# Substitutions in a minibinder against a heavy metal-responsive transcriptional regulator

## The starting design

The starting design is a 70-residue minibinder of three helices, which rests against a bacterial heavy metal-responsive transcriptional regulator through its first two helices and the following loop. All structures and binding outcomes here are computational predictions, not experimental measurements.

Target sequence: MVEPAGSMSIGELARRAGVAVDTLRYYERLGLLEPAGRTKTGYRRFGPEAEERLGFIGRAKSLGFTLADVAELLRLRARPGAPCAAVREKAREQLAVVDQKLAELSRLRAAVAALVGACQGDRAVERCSILEALARPTLEPRGAEPAGTIVHEGESSWETVRAPVKSTATSRVSRRARRASKSV

Starting binder sequence: SRREFERDAEEKIERRIALKENSSNEEFKEEFDEIMEEFFDEYRKFDEEESLETMRKFMEKFEELEEKYQ

Predicted structure:
Amino acid sequence: MVEPAGSMSIGELARRAGVAVDTLRYYERLGLLEPAGRTKTGYRRFGPEAEERLGFIGRAKSLGFTLADVAELLRLRARPGAPCAAVREKAREQLAVVDQKLAELSRLRAAVAALVGACQGDRAVERCSILEALARPTLEPRGAEPAGTIVHEGESSWETVRAPVKSTATSRVSRRARRASKSV
Amino acid sequence: SRREFERDAEEKIERRIALKENSSNEEFKEEFDEIMEEFFDEYRKFDEEESLETMRKFMEKFEELEEKYQ
């Protein structure tokens, strides 16, 4: 028998799940994924349970769970009689993370809205209240957003914009500007 | 926080794997694969302290590789 019905190669599984082959190997090393068997020559074969598990992993990750969290959730799911309270506690931890991010975004939204509301839009840039507010330091402690340089949120491919405000500050001889940026 | 670092590192590893698979630079891909094999040899499953240290080590190796080819 060459292949069980419904089994697939790691490459086919990767294509169907929309992830790289080496990501599946990574999950396998973490114990999150197991092949259903191997071919006579040793190649991995995956059954429909692997697809179901990748879906579970993907949905949990979209909610912000770590892979360690996912491993524990899978262990609890597989244990007969495991109390749902343990699963609920994991979800509460993640909910707290989400609530904190919502609060941060709400503060950011309010600050930007205040800047927009303060500007008439018909003035020369030299007198723009938004630009003036951004140029002034605040009385609050410096933001504690990580990364010290431009660290984006949401769209990771754009971090290549080196805060030109700072990084190109020097063009003087051999000096280089340090970037201090904070983006949402 | 440790959970935030862990989640962020996991996402970066997956993104880097995808970038490597799409790269046409064979030297970069070969060096990336060497780092990944070393990572697979050292990464312990969810032993929390060793896993974080291993993750930090390999995040630095990937960053150095990316700087070399950019």

Along binder helix 1, R3 pairs with target D69, R7 lies against G64, and E10 hydrogen-bonds to the backbone of L67. Binder E14 engages target Y27 and K61, while I17, K20 and E21 meet the stretch from A20 to D22. On helix 2, E37 pairs with target R25, and F39 and F40 flank Y26. The loop brings Y43 and F46 against target L30.

Each design is made from, and compared with, the best one so far, called the current lead.

## E6D/E10P/E14R/E37R

Should E6D/E10P/E14R/E37R be made, recognition of the target is predicted to deteriorate severely. No reliable placement is found for the binder. Proline probably disrupts helix 1 where E10 held target T66 and L67, while the arginines put positive charge where E14 and E37 paired with target K61 and R25. E6 only grazed the target. The individual effects cannot be separated.

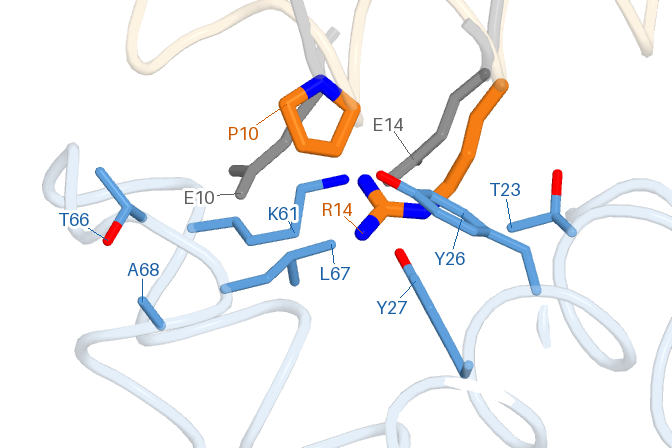
E14R and E10P, laid onto the earlier pose near target Y27, K61, T66 and L67, with old side chains in gray, new ones in orange and target residues in blue. In every panel, a dashed line is a polar contact in that particular model; the text follows the consensus of the predictions, so the two can differ.

## I17Y

I17Y is approximately neutral for predicted binding. The isoleucine on helix 1 touches target D22, and the larger tyrosine also reaches Y26. Binder R3 gains a salt bridge to target E93, but binder F39 loses its contact with Y26, so gains and losses may cancel. The starting design remains the lead.

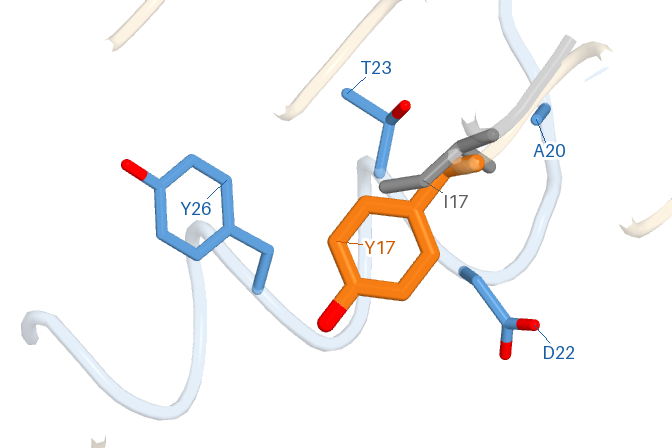
I17Y beside target D22, T23 and Y26.

## E21R

If the binder takes on E21R, its modelled engagement with the target is impaired. The glutamate rests on target A20 and hydrogen-bonds to the backbone of V21, whereas arginine only brushes V19 and A20. A carboxylate can accept a hydrogen bond from a backbone amide and arginine cannot, which may explain the loss. The binder also moves, loosening R7 from target G64 and E14 from T23.

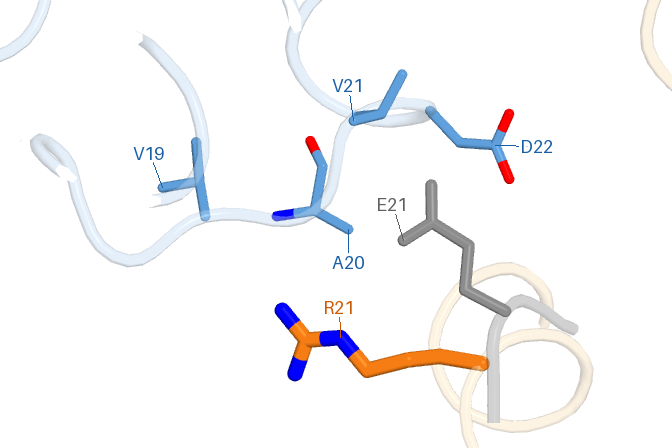
E21R near target V19, A20 and V21.

## F46S

With F46S, predicted recognition continues essentially unaltered. The loop phenylalanine lies in a hydrophobic patch formed by target L30, L67, A68 and A71. Serine makes no lasting contact, and the binder adopts a different pose. The similar outcome therefore describes another arrangement and does not show that the patch is dispensable in the original one. The lead keeps F46.

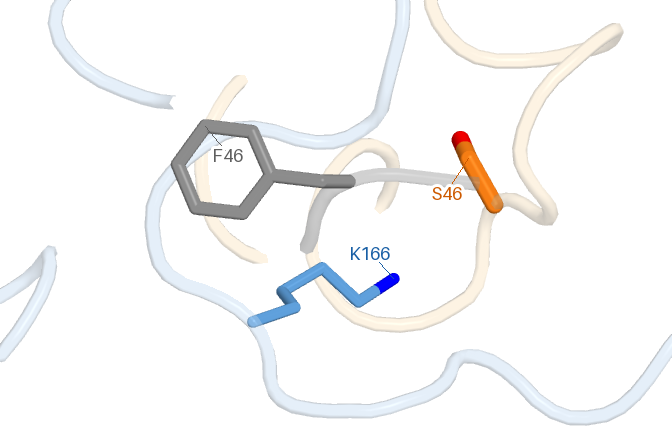
F46S with target K166, the old binder laid onto the new pose.

## I17F

I17F is predicted to be favorable for binding and gives a new lead. Where isoleucine touches only target D22, phenylalanine spreads across D22, T23 and Y26. Binder E6 also settles against target T66, M36 meets D22, and R3 pairs with E93. Since tyrosine brought no benefit, aromatic character alone is insufficient; a ring without a hydroxyl appears to fit this surface better.

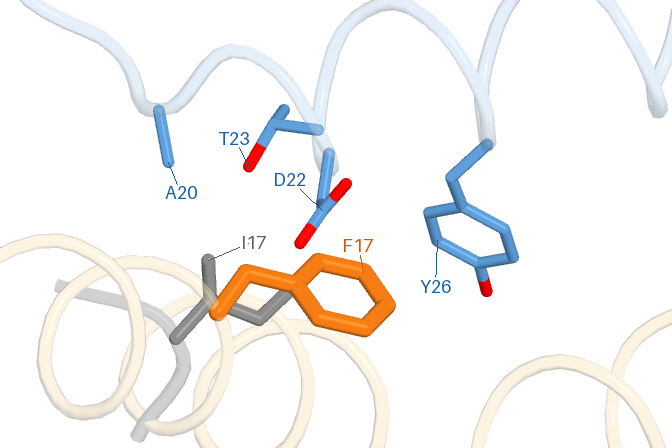
I17F against target D22, T23 and Y26.

## R3N

If the binder takes on R3N, its engagement is expected to be impaired. At the start of helix 1, arginine forms salt bridges with target D69 and E93, despite the nearby positive charge of K90. The short, neutral asparagine merely grazes T66, and binder E4 loses contact with target V97. This acidic region seems to favor a long, positive side chain, and R3 stays.

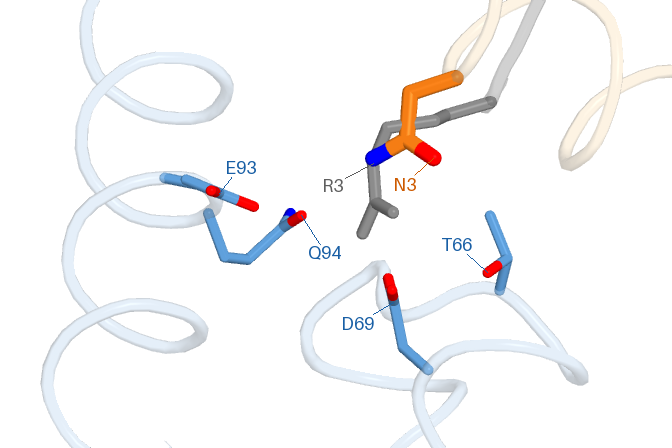
R3N near target T66, D69 and E93.

## E6L

Should E6L be made, computed recognition improves, and the substitution joins I17F in the lead. The contacts do not explain this. Glutamate lies against target T66, leucine has no persistent partner, and the repositioned binder loses the salt bridges from R3 to target E93 and from E4 to target K101. Leucine may stabilize helix 1, but that is conjecture.

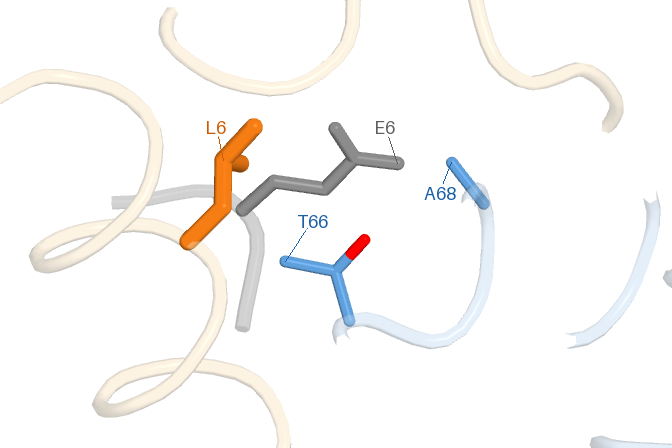
E6L near target T66 and A68.

## E60K

E60K is effectively neutral for modelled binding and is not retained. This helix 3 position has no stable contact with the target as either glutamate or lysine. Although the binder moves somewhat, the charge reversal is tolerated, presumably because it falls outside the interface.

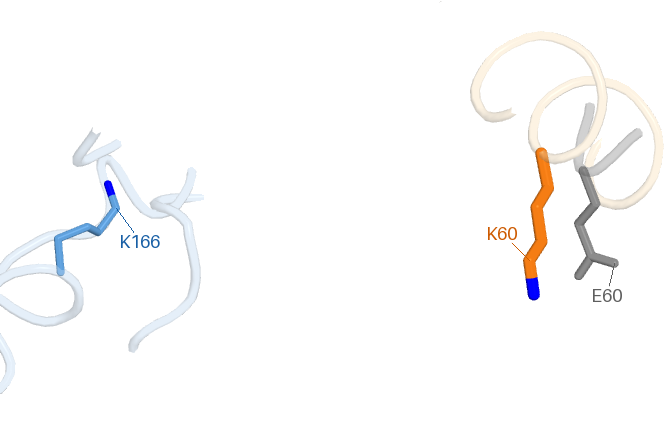
E60K with target K166.

## Y43E

If the binder takes on Y43E, its predicted engagement is largely preserved. The loop tyrosine lies against target Y26 and L30, which glutamate scarcely reaches. As the binder adjusts, E14 also loses contact with target Y26. The tyrosine's packing thus appears to contribute little, though replacing it brings no advantage and the lead is unchanged.

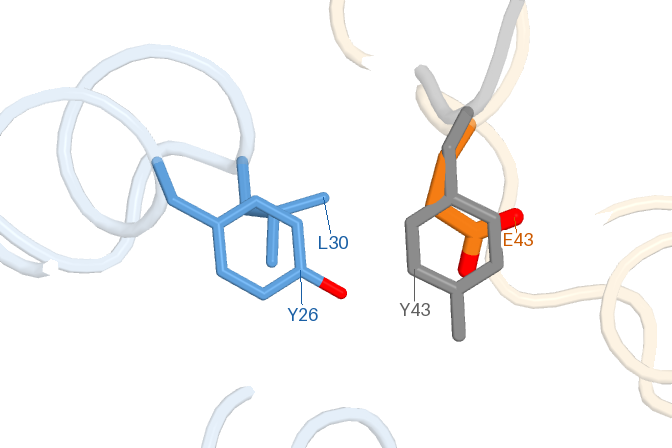
Y43E beside target Y26 and L30.

## M36L

Should M36L be made, recognition is expected to continue much as before. Both side chains lie against target D22 from helix 2, suggesting that either nonpolar residue can fill this space. A shift in placement restores the salt bridge between binder E4 and target K101, without evident benefit. The lead keeps methionine.

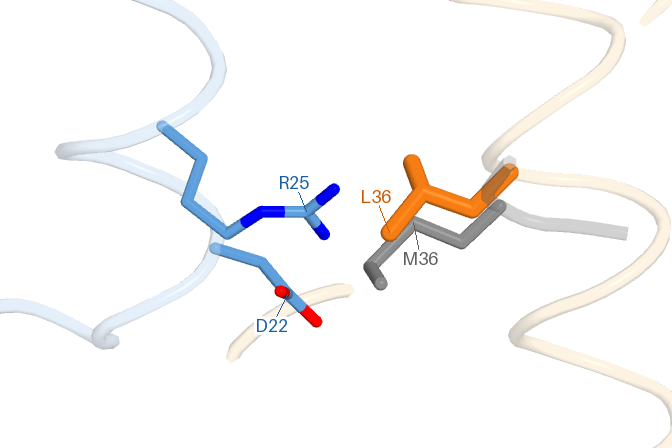
M36L near target D22 and R25.

## R7H/D8E/K12E/L19R

R7H/D8E/K12E/L19R is favorable for predicted binding, and all four helix 1 substitutions enter the lead. Histidine keeps the contact that R7 made with target G64 and adds a hydrogen bond to the backbone of K61. Binder D8 and K12 only skimmed target S157 and W158, and E8, E12 and R19 have no lasting partners.

In the adjusted pose, binder E11 pairs with target K61 and E4 lies against K101, while Y43 leaves L30. A less positive side chain at position 7 may suit the neighboring target lysines, but the gain cannot be assigned to any one substitution.

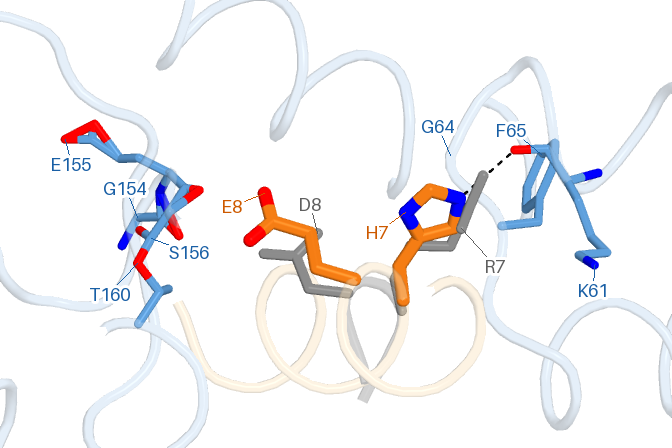
R7H and D8E near target K61, G64 and F65.

## E11N

If the binder takes on E11N, its computed engagement is preserved. The salt bridge to target K61 becomes a hydrogen bond, with some movement of the binder. A neutral polar partner seems adequate here, perhaps because binder E14 also offers that lysine a negative charge. The lead retains E11.

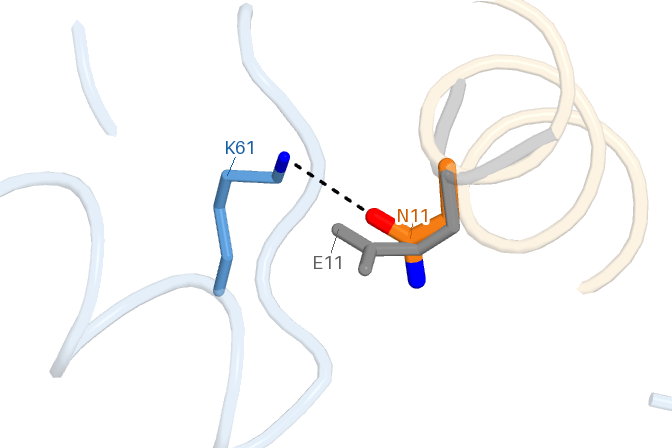
E11N beside target K61.

## E11Q/F17Q/M36S/F46L

Should E11Q/F17Q/M36S/F46L be made, predicted recognition deteriorates sharply. Q11 all but loses target K61. Q17 still touches D22 and hydrogen-bonds to T23, but gives up the phenylalanine's contact with Y26. S36 no longer reaches D22, and L46 leaves the patch around L30 and L67.

The displaced binder gains contacts from E21 to target V21 and from Y43 to the backbone of Y26, while packing on R25, Y26 and Y27 is lost. Removing nonpolar contact at several sites is a plausible cause, though no single substitution is isolated. The lead stands.

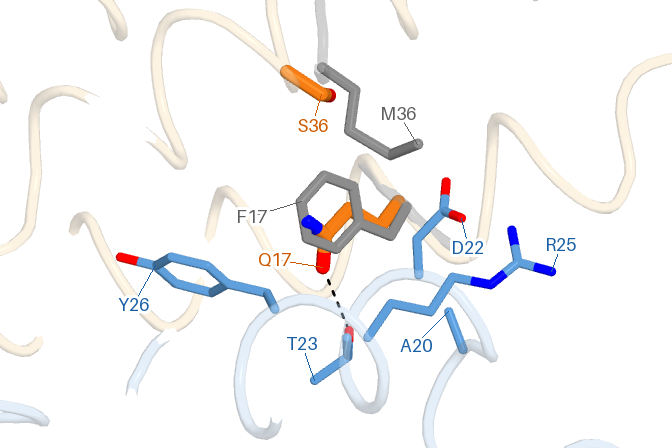
F17Q and M36S near target D22, T23, R25 and Y26.

## F5E/M36L/Y43E/M59L

F5E/M36L/Y43E/M59L is close to neutral for modelled binding and is not adopted. Position 5 has no steady partner before or after, and L36 maintains the contact with target D22. E43 and L59 give up target Y26 and W158, respectively. As the binder resettles, L6 meets target T66, and E10 replaces E14 in a salt bridge with K61. That exchange suggests neighboring glutamates can stand in for one another.

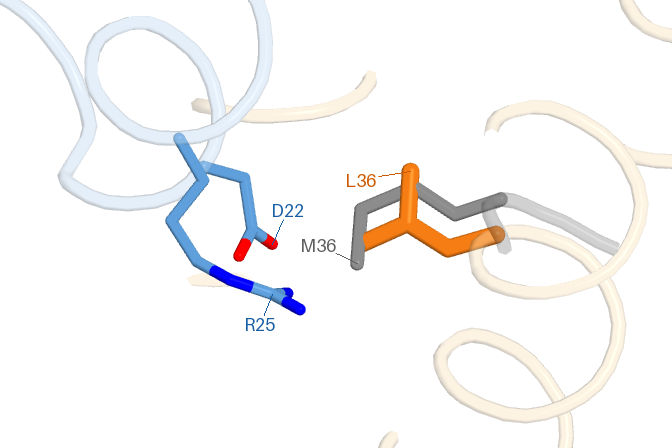
M36L, one of the four substitutions, beside target D22 and R25.

## E67K

If the binder takes on E67K, its engagement is predicted to be preserved. Neither residue holds any contact with the target from this site near the end of helix 3, although the pose moves. As at position 60, charge appears to matter little, and the lead is unchanged.

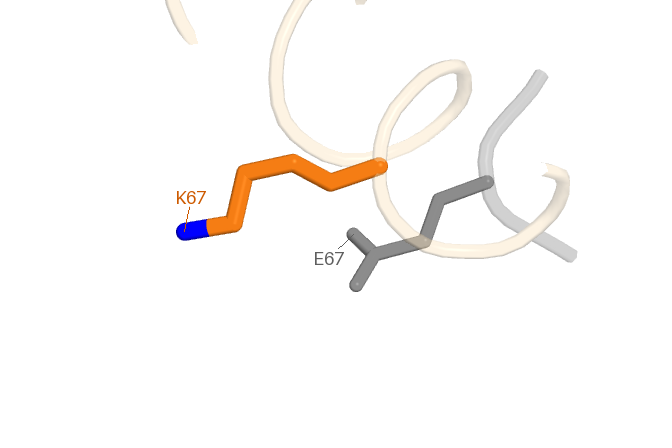
E67K, with no target residue close enough to be drawn.

## M59L

With M59L alone, computed recognition continues about unaltered. Methionine on helix 3 rests against target W158, and leucine does not. The binder shifts, and Y43 regains target L30. Together with the earlier combination containing M59L, this suggests that the tryptophan contact is not essential. The lead keeps M59.

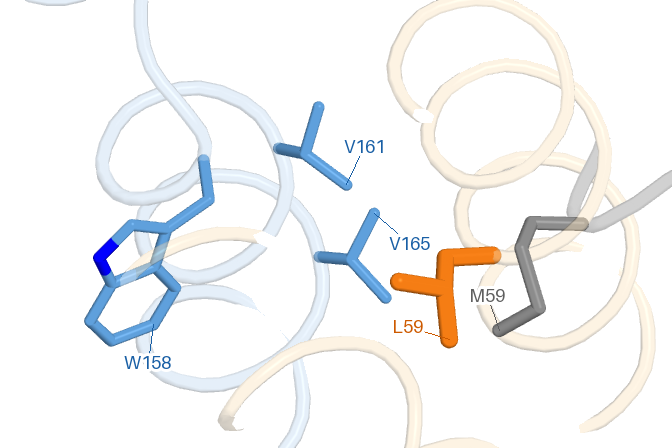
M59L near target W158, V161 and V165.

## R16Q

R16Q is expected to be neutral for binding and is not carried forward. Although it lies next to F17 on helix 1, position 16 makes no persistent target contact with either side chain. Binder Y43 again picks up target L30 without benefit, consistent with a minor role for that contact.

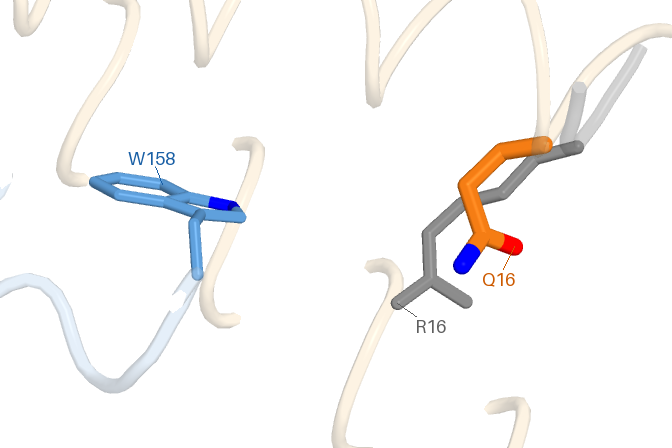
R16Q with target W158.

## A9L/R16S/E21S/Y43W

If the binder takes on A9L/R16S/E21S/Y43W, its predicted engagement is greatly impaired. It adopts a different pose, in which W43 lies against target L30 and A68 instead of Y26. A9 only grazed target W158, and neither L9 nor S16 has a stable partner. S21 loses the glutamate's hold on target A20 and the V21 backbone. This echoes E21R, but the other substitutions, including the bulky tryptophan, may share responsibility.

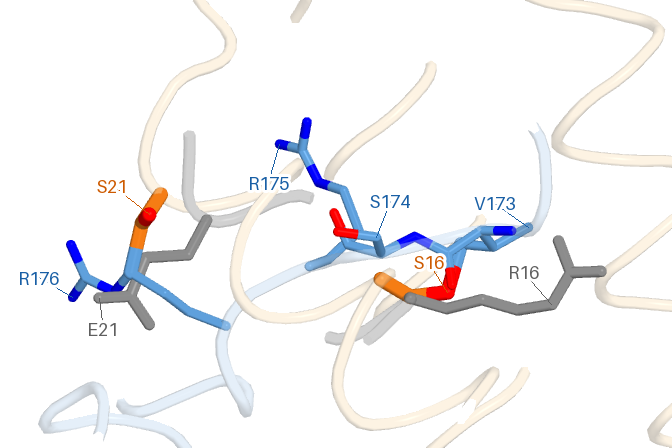
E21S and R16S with target V173, S174, R175 and R176, the old binder laid onto the new pose.

## The resulting design

The best design overall carries E6L/R7H/D8E/K12E/I17F/L19R, all on helix 1. Its predicted binding is far better than that of the starting design, and its interface is modelled with confidence.

Final binder sequence: SRREFLHEAEEEIERRFARKENSSNEEFKEEFDEIMEEFFDEYRKFDEEESLETMRKFMEKFEELEEKYQ

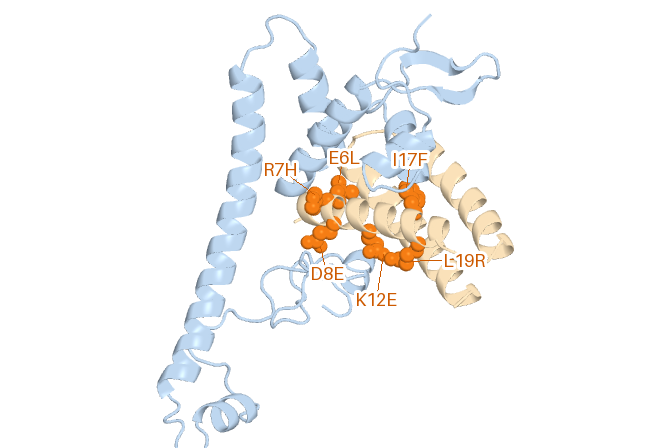
The whole final complex, with the target in pale blue, the binder in pale orange and side chains that differ from the start as orange spheres.

## What the target favors in a binder

The predictions favor a binder whose first helix carries most of the interface. The clearest preferences are a long, positive side chain at binder position 3 facing target D69, phenylalanine at 17 over D22, T23 and Y26, and glutamate at 21 against A20 and the V21 backbone. Leucine at 6 is also favored, for reasons the contacts leave open. Histidine at 7 and a polar or acidic residue at 11 suit the region around target K61, although the histidine is supported only as part of a group.

Binder E10, E14 and E37 are best kept as partners for the target's L67 backbone, Y27 and K61, and R25 and R29, respectively, though they are tested only together. The contacts of binder K20 with D22, and of F39 and F40 with Y26, are present in the final model but untested. Position 36 accepts methionine or leucine, and F46 covers the patch around target L30 and L67 in this pose. Positions 16, 43, 59, 60 and 67 tolerate the single substitutions examined.

The predictions argue against removing the charge at 3 or replacing the glutamate at 21 with arginine. With less certainty about the individual causes, they also disfavor proline within helix 1, positive residues opposite target K61 and R25, and the simultaneous loss of nonpolar contacts at binder positions 17, 36 and 46.